Nanobody variants against a PEGA domain-containing protein

The target is a PEGA domain-containing protein from Rhodocyclales: MLSLAGAPGSAAHAAPSRAFPEDARKTTMTFASAGTVLVDDEPASLSPGAQIRNTYNRIVLPSHIRGEYKVRVKFDKHGQIHRVWILTPEEAAIPDPKR

The starting nanobody, numbered sequentially rather than by an antibody scheme, is: EVQLVESGGGLVQPGGSLRLSCAASGFTFSNGIMGWFRQAPGQEREFVALIKGISGTTDYSDSAKGRFTISRDNAKNTVYLQMNSLKPEDTGVYFCAAGYVGLDGTDPENVVYWGQGTQVTVSS

Predicted starting complex, target first:
Amino acid sequence: MLSLAGAPGSAAHAAPSRAFPEDARKTTMTFASAGTVLVDDEPASLSPGAQIRNTYNRIVLPSHIRGEYKVRVKFDKHGQIHRVWILTPEEAAIPDPKR
Amino acid sequence: EVQLVESGGGLVQPGGSLRLSCAASGFTFSNGIMGWFRQAPGQEREFVALIKGISGTTDYSDSAKGRFTISRDNAKNTVYLQMNSLKPEDTGVYFCAAGYVGLDGTDPENVVYWGQGTQVTVSS
């Protein structure tokens, strides 16, 4: 009979260590009522298939989020929002890569 | 495929005016920042003017303020630069530039798409 080695209990933490694409830029996004999304206070649109990931790296719907957040954003070639990562304070402190 | 095509450059006397145009294709105008940079021989590209797609918010370099006006025509997906009171130091190649909202559009490192450029020469 084999004993399982005890796995440590998962401690909830704000984010795993995750890498961001080099073209994912830091900015501020606001998720407002009526489905309005702002990037640096400018209205913007989400691409088809856009994904927003919270600080736990889980996909969330824009309608389930309200407020202003530091994010990294990746745009598609047409200028629409394609990928969004809501940042922890530690992640927000990391500067954009040069390029 | 994104393309930016400039036109309207030329030779003009000091104090004269020119209107530059930049027709964009493949880039959704309302989701971005459009603008103009210029480059004199032996110099780095310098910011001239920008306009944000949805808000229409504009920004100008110190040298452009009061003389140049950036505008857009949404139906034509075209951005214009009206240049008045031109001076010899305005001489250079003017490049249309496109970038994403939320980035500093005055920094050439944040430009995503460049046009080919149009020559502006201000000479007596």
């Amino acid at each position: 009979m084999l004993s399982l080695a005890g796995a440590p209990g998962s401690a909830a933490h704000a984010a795993p260590s995750r890498a961001f694409p080099e073209d994912a830029r830091k900015t501020t996004m606001t998720f407002a009522s009526a489905g309005t999304v702002l990037v640096d206070d400018e209205p913007a649109s989400l691409s088809p298939g856009a994904q927003i990931r919270n600080t736990y790296n889980r996909i969330v719907l824009p309608s389930h989020i309200r407020g202003e957040y530091k994010v990294r954003v990746k745009f598609d070639k047409h200028g629409q929002i394609h990928r969004v990562w809501i940042l922890t304070p530690e992640e927000a402190a990391i500067p954009d890569p040069k390029r | 495929e994104v393309q930016l095509v400039e036109s309207g450059g030329g030779l003009v006397q000091p104090g004269g005016s020119l209107r530059l145009s930049c027709a964009a294709s493949g880039f959704t105008f309302s989701n971005g920042i459009m603008g103009w940079f210029r480059q004199a021989p032996g110099q780095e590209r310098e910011f001239v003017a920008l306009i944000k797609g949805i808000s229409g918010t504009t920004d100008y370099s110190d040298s452009a303020k009061g003389r140049f006006t950036i505008s857009r025509d949404n139906a034509k997906n075209t951005v214009y630069l009206q240049m008045n009171s031109l001076k010899p130091e305005d001489t250079g190649v003017y490049f249309c530039a496109a970038g994403y909202v939320g980035l500093d559009g005055t920094d050439p490192e944040n430009v995503v798409y460049w046009g080919q450029g149009t020559q502006v020469t201000v000479s007596s």

All structures and binding effects here are computed, and none is measured.

The first variant swaps Gly102 to Tyr in the binder's CDR3 and is predicted to bind worse. The glycine backbone hydrogen-bonds to target Thr27, whereas the tyrosine version cannot be placed reliably. A large ring may not fit there. The starting design remains the parent sequence.

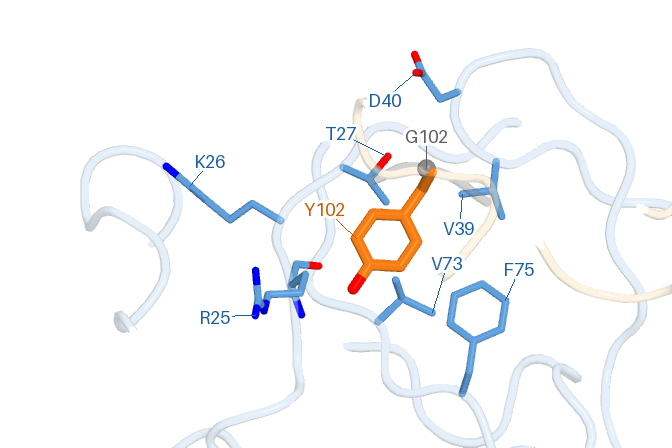
Gly102 to Tyr, with the old residue gray, the new one orange and target residues blue, including Thr27, Val39 and Phe75. These views use one predicted model apiece and draw its polar contacts as dashes; the text counts only contacts that most of the models share.

Tyr100 to Ser with Asn110 to Trp, both in CDR3, is also predicted to bind worse. Tyr100 lies against target Phe75 and Gly79 and hydrogen-bonds to the Asp76 backbone, while Asn110 only grazes target Arg25. The variant has no dependable pose, and the effects of the swaps cannot be separated.

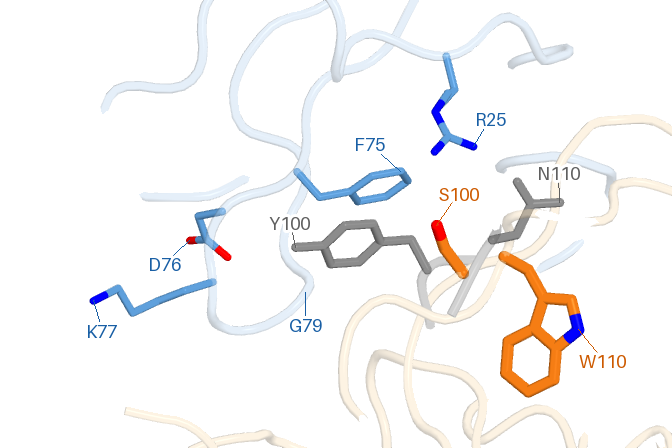
Tyr100 to Ser and Asn110 to Trp, overlaid on the parent pose near target Arg25, Phe75 and Asp76.

Combining Val101 to Leu with Leu103 to Ala in CDR3 gives far better predicted binding. Val101 touches target Val39 and Phe75, and the longer leucine lies across Val39, Glu42 and Ala44. Ala103 gives up the contact with target Arg25. Elsewhere, binder Asn31 trades its hydrogen bond to target Ser45 for one to the His78 backbone, and binder Thr57 bonds to target Glu42. Leucine may fill this largely nonpolar patch better, though neither swap is tested alone. Both enter the parent sequence.

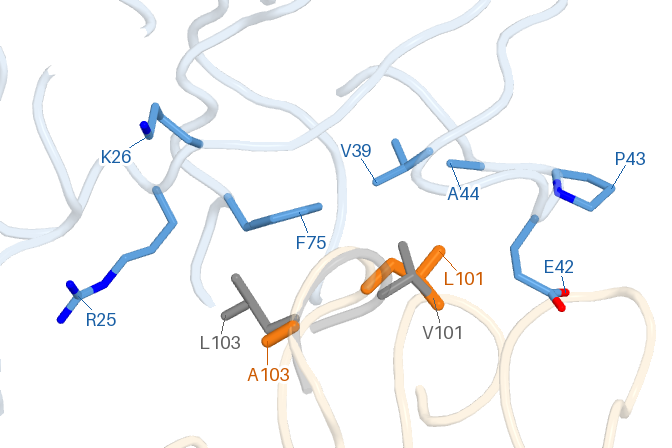
Val101 to Leu and Leu103 to Ala, with target Arg25, Val39, Glu42, Ala44 and Phe75.

With Leu101 to Phe and Tyr113 to Phe, the nanobody is predicted to bind far worse. In the parent sequence, Leu101 covers target Val39, Glu42 and Ala44, and CDR3's Tyr113 brushes target Lys77. No convincing pose emerges, so either the added bulk at 101 or the missing hydroxyl at 113 could matter.

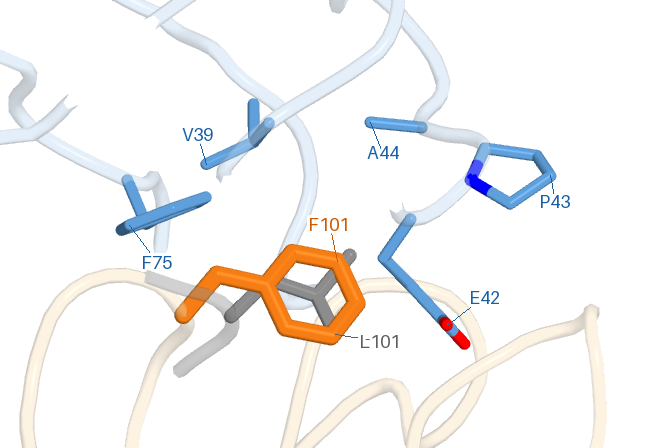
Leu101 to Phe beside target Val39, Glu42, Ala44 and Phe75.

Gly32 to Phe in CDR1 is predicted to bind better and is carried forward. Glycine makes no lasting contact, while the ring rests on target His78 and Gly79, probably filling empty space. Binder Tyr100 regains its bond to the target's Asp76 backbone, although binder Gly26 and Phe27 lose their hold on target His78.

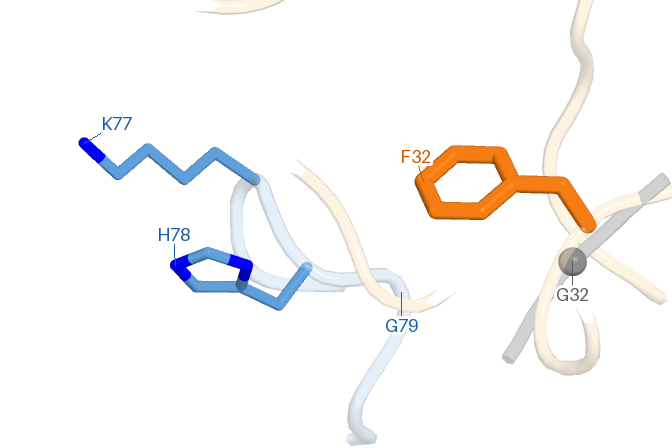
Gly32 to Phe with target Lys77, His78 and Gly79.

Swapping Phe32 to Tyr makes predicted binding far worse. The ring still covers target His78 and Gly79, and the residue adds hydrogen bonds to the Lys77 and Gly79 backbone. However, binder Tyr100 and Tyr113 lose theirs to the backbone of target Asp76 and Lys77. The extra hydroxyl seems to compete with CDR3 for the same stretch of target, so new hydrogen bonds need not be a net gain.

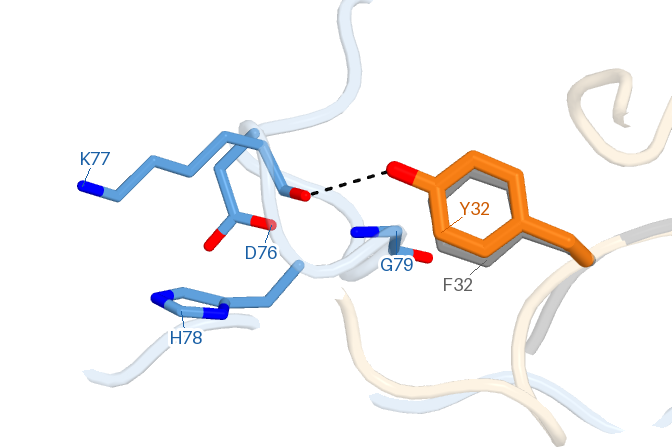
Phe32 to Tyr alongside target Asp76, Lys77, His78 and Gly79.

Tyr100 to Thr is predicted to bind worse. Threonine still touches target Phe75 but loses Gly79 and the bond to the Asp76 backbone. Both side chains carry a hydroxyl, which suggests that tyrosine's reach and broad ring are what count.

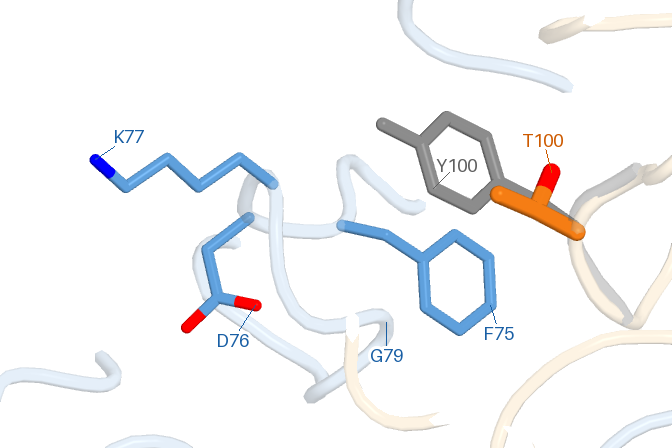
Tyr100 to Thr near target Phe75, Asp76 and Gly79.

Glu109 to Asp plus Asn110 to Tyr in CDR3 leaves predicted binding about the same, and the parent sequence stays. Asp109 keeps the contact with target Arg99 and adds a hydrogen bond through its own backbone. Tyr110 only skims target Arg25, Asp96 and Arg99, apparently at the rim of the interface.

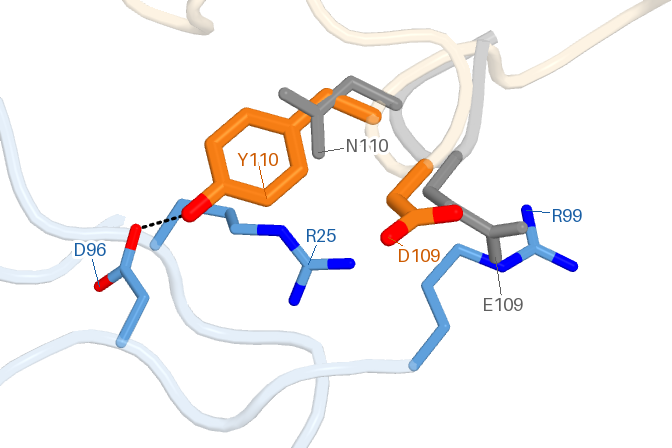
Glu109 to Asp and Asn110 to Tyr, with target Arg25, Asp96 and Arg99.

Glu109 to Ser is likewise predicted to bind about as well and is not kept. Like aspartate, serine stays against target Arg99 and bonds to it through the binder backbone. A negative charge here therefore looks dispensable, even beside an arginine.

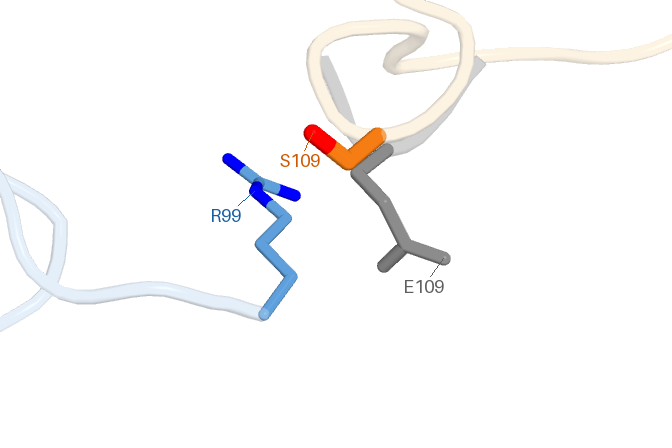
Glu109 to Ser next to target Arg99.

A variant pairing Lys52 to Val in CDR2 with Asn110 to Tyr is predicted to bind far worse. Valine still meets target Glu42 but cannot replace lysine's salt bridge to Asp40, while Tyr110 settles against target Arg25. The binder shifts, losing contacts from its Ile54, Ser55 and Tyr100 to target Pro43, Glu42 and Asp76, respectively. Removing a positive charge from this acidic patch is a plausible cost, but that swap is never tested alone.

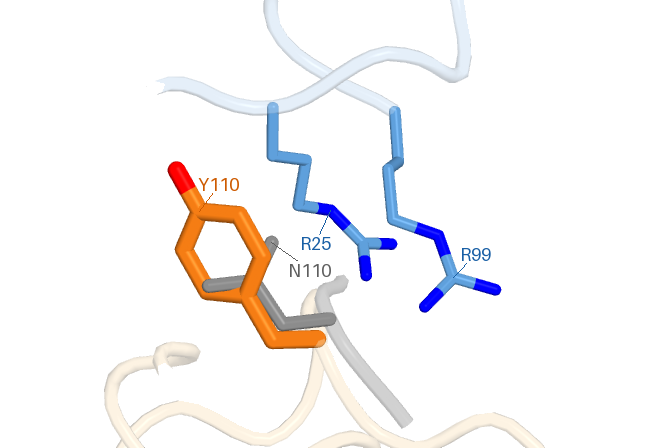
Asn110 to Tyr with target Arg25 and Arg99.

Changing Phe27 to Asn in CDR1 makes no real difference to predicted binding, so the parent sequence is unchanged. The ring only brushes target Lys77 and His78, and asparagine finds no stable partner, so there seems to be little to lose or gain.

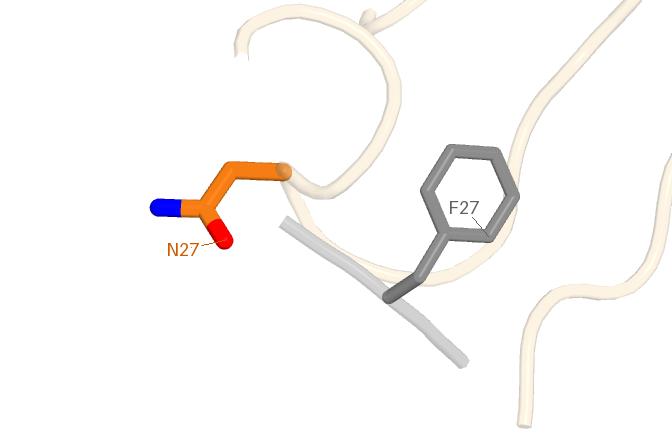
Phe27 to Asn, with the old binder overlaid on the new pose.

Phe27 to Thr is predicted to bind better and joins the parent sequence. Threonine replaces the ring's glancing contact with a hydrogen bond to target His78, and the backbone of binder Gly26 bonds to that histidine too. A hydroxyl close to the main chain appears to suit this spot, even though binder Ser55 loses its backbone bond to target Glu42.

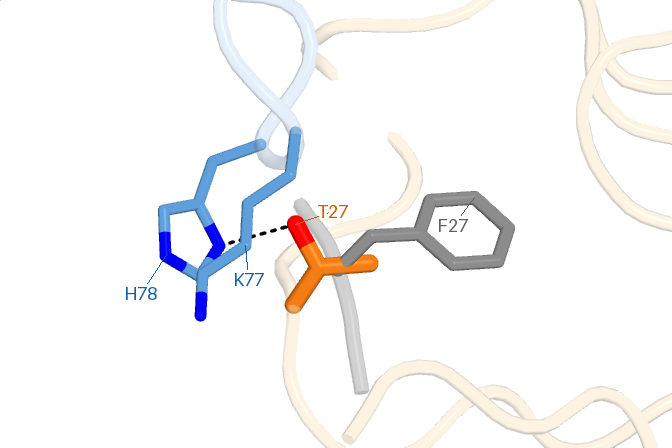
Phe27 to Thr beside target Lys77 and His78.

For Leu101 to Arg, the prediction is far worse binding. In the current parent sequence, leucine contacts target Val39, Ala44 and Phe75. Arginine keeps Val39 and Ala44 and bonds to the target backbone at Pro43 and Gly79, but loses Phe75. These bonds, and others gained in CDR2, probably fail to repay the cost of putting a charge into a nonpolar patch.

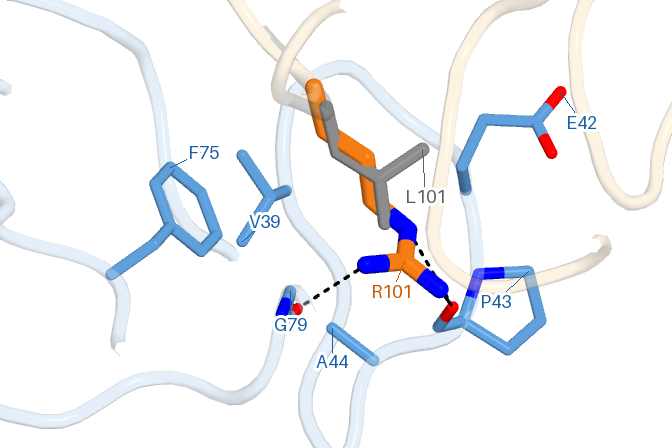
Leu101 to Arg among target Val39, Pro43, Ala44, Phe75 and Gly79.

Swapping the binder's Thr27 to Tyr worsens predicted binding. Tyrosine makes no sustained contact, and target His78 loses its hydrogen bonds from binder positions 26 and 27. A hydroxyl at the end of a long ring presumably cannot stand in for threonine's.

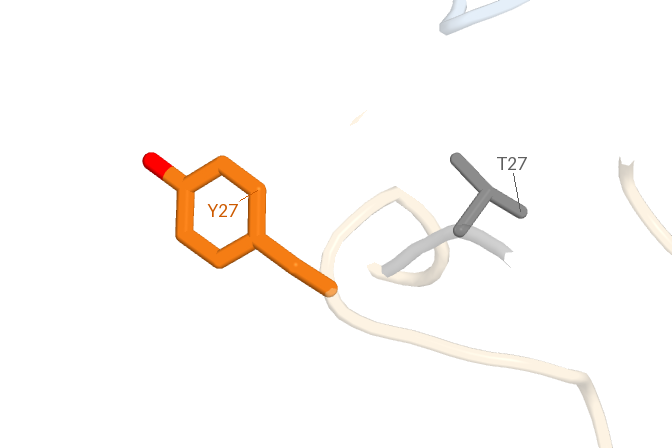
Thr27 to Tyr, with the old binder superimposed on the new pose.

Asn31 to Ser in CDR1 is predicted to bind worse. Asparagine bridges target Ser45 and the His78 backbone with hydrogen bonds while touching Gly79. Serine keeps only the Gly79 contact, likely because it is too short to span the gap, and binder Gly26 also lets go of target His78.

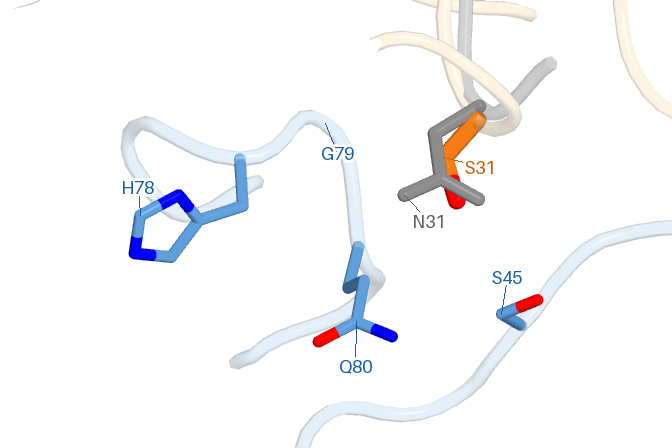
Asn31 to Ser with target Ser45, His78, Gly79 and Gln80.

Together, Asp107 to Ile and Asn110 to Gly are predicted to make binding far worse. The original CDR3 residues only graze target Arg99 and Arg25, respectively, yet the variant has no trustworthy pose. Direct contacts do not explain this, though an altered loop shape might.

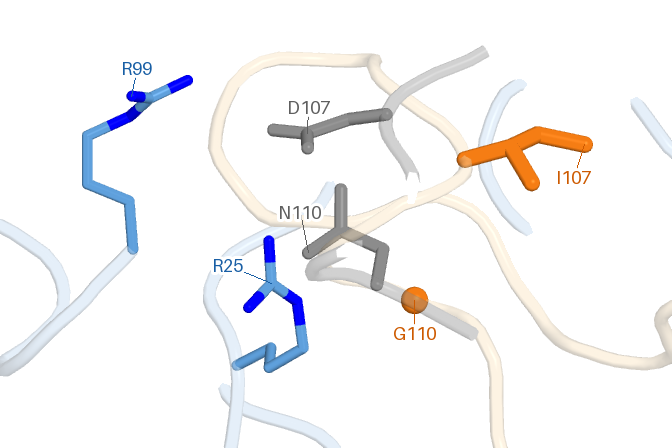
Asp107 to Ile and Asn110 to Gly, overlaid on the parent pose near target Arg25 and Arg99.

A binder with Thr27 to Val and Asp107 to Gly is predicted to bind worse. Valine has threonine's shape without the hydroxyl and merely skims target Lys77, and the bonds from binder positions 26 and 27 to target His78 disappear. Gly107 loses a faint contact with target Arg99. This fits a role for the hydroxyl, although either swap could contribute.

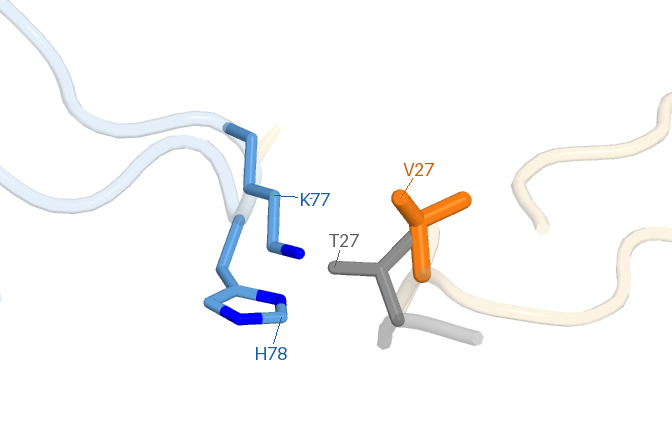
Thr27 to Val near target Lys77 and His78.

Glu109 to Asp alone is predicted to bind about the same and is not adopted. Glutamate now has only a fleeting contact with target Arg99, and aspartate has none that persists, again suggesting a tolerant position.

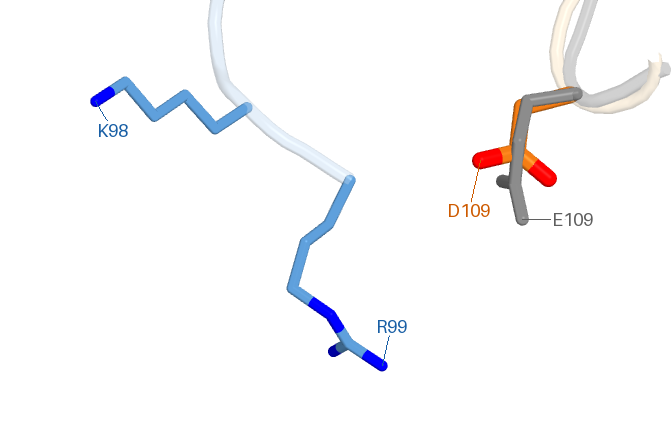
Glu109 to Asp with target Lys98 and Arg99.

Tyr100 to Pro with Tyr113 to Arg is predicted to bind far worse. Proline keeps target Phe75 but loses Gly79 and the Asp76 backbone bond, while arginine drops Tyr113's bond to the target's Lys77 backbone. Binder Gly26 also releases target His78. The pair seems to loosen the grip on this whole stretch, and proline may also distort CDR3.

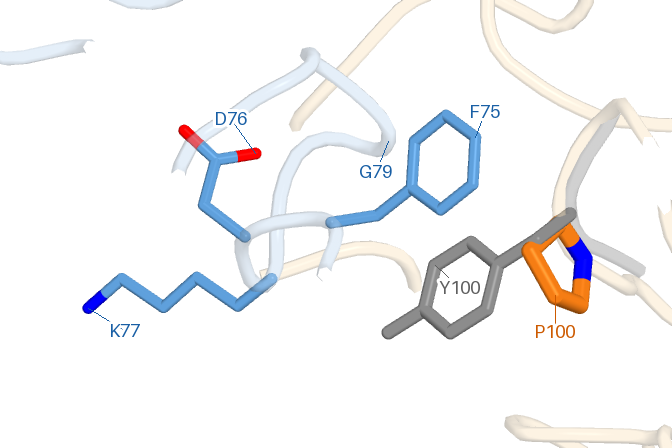
Tyr100 to Pro beside target Phe75, Asp76, Lys77 and Gly79.

The best design overall carries Phe27 to Thr, Gly32 to Phe, Val101 to Leu and Leu103 to Ala. It has a confidently modelled interface and is predicted to bind far better than the start.

Its sequence is: EVQLVESGGGLVQPGGSLRLSCAASGTTFSNFIMGWFRQAPGQEREFVALIKGISGTTDYSDSAKGRFTISRDNAKNTVYLQMNSLKPEDTGVYFCAAGYLGADGTDPENVVYWGQGTQVTVSS

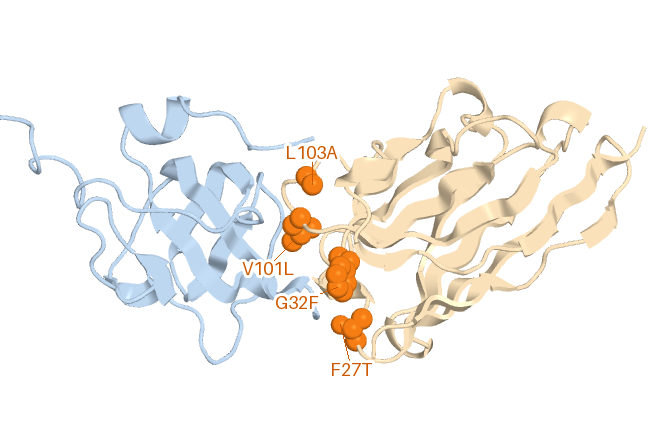
The final complex, with the target pale blue, the binder pale orange and side chains that differ from the start as orange spheres.

The predictions favor a binder that holds the target's Phe75 to Gly79 stretch with both CDR1 and CDR3. In CDR1, that means a short hydroxyl-bearing Thr27 for target His78, Asn31 to bridge target Ser45 and the His78 backbone, and a plain aromatic Phe32 over target His78 and Gly79. In CDR3, Tyr100 and Tyr113 reach the target backbone at Asp76 and Lys77, though Tyr113 is never varied alone, and an aliphatic Leu101 suits target Val39, Ala44 and Phe75. In CDR2, positive Lys52 and polar Ser55 meet target Glu42, with nonpolar Ile54 against target Pro43.

The predictions disfavor tyrosine at binder positions 27, 32 and 102, arginine at 101, and shorter side chains at 31 or 100. Position 109 tolerates aspartate or serine, but changing 107 and 110 together calls for care, however lightly they touch the target.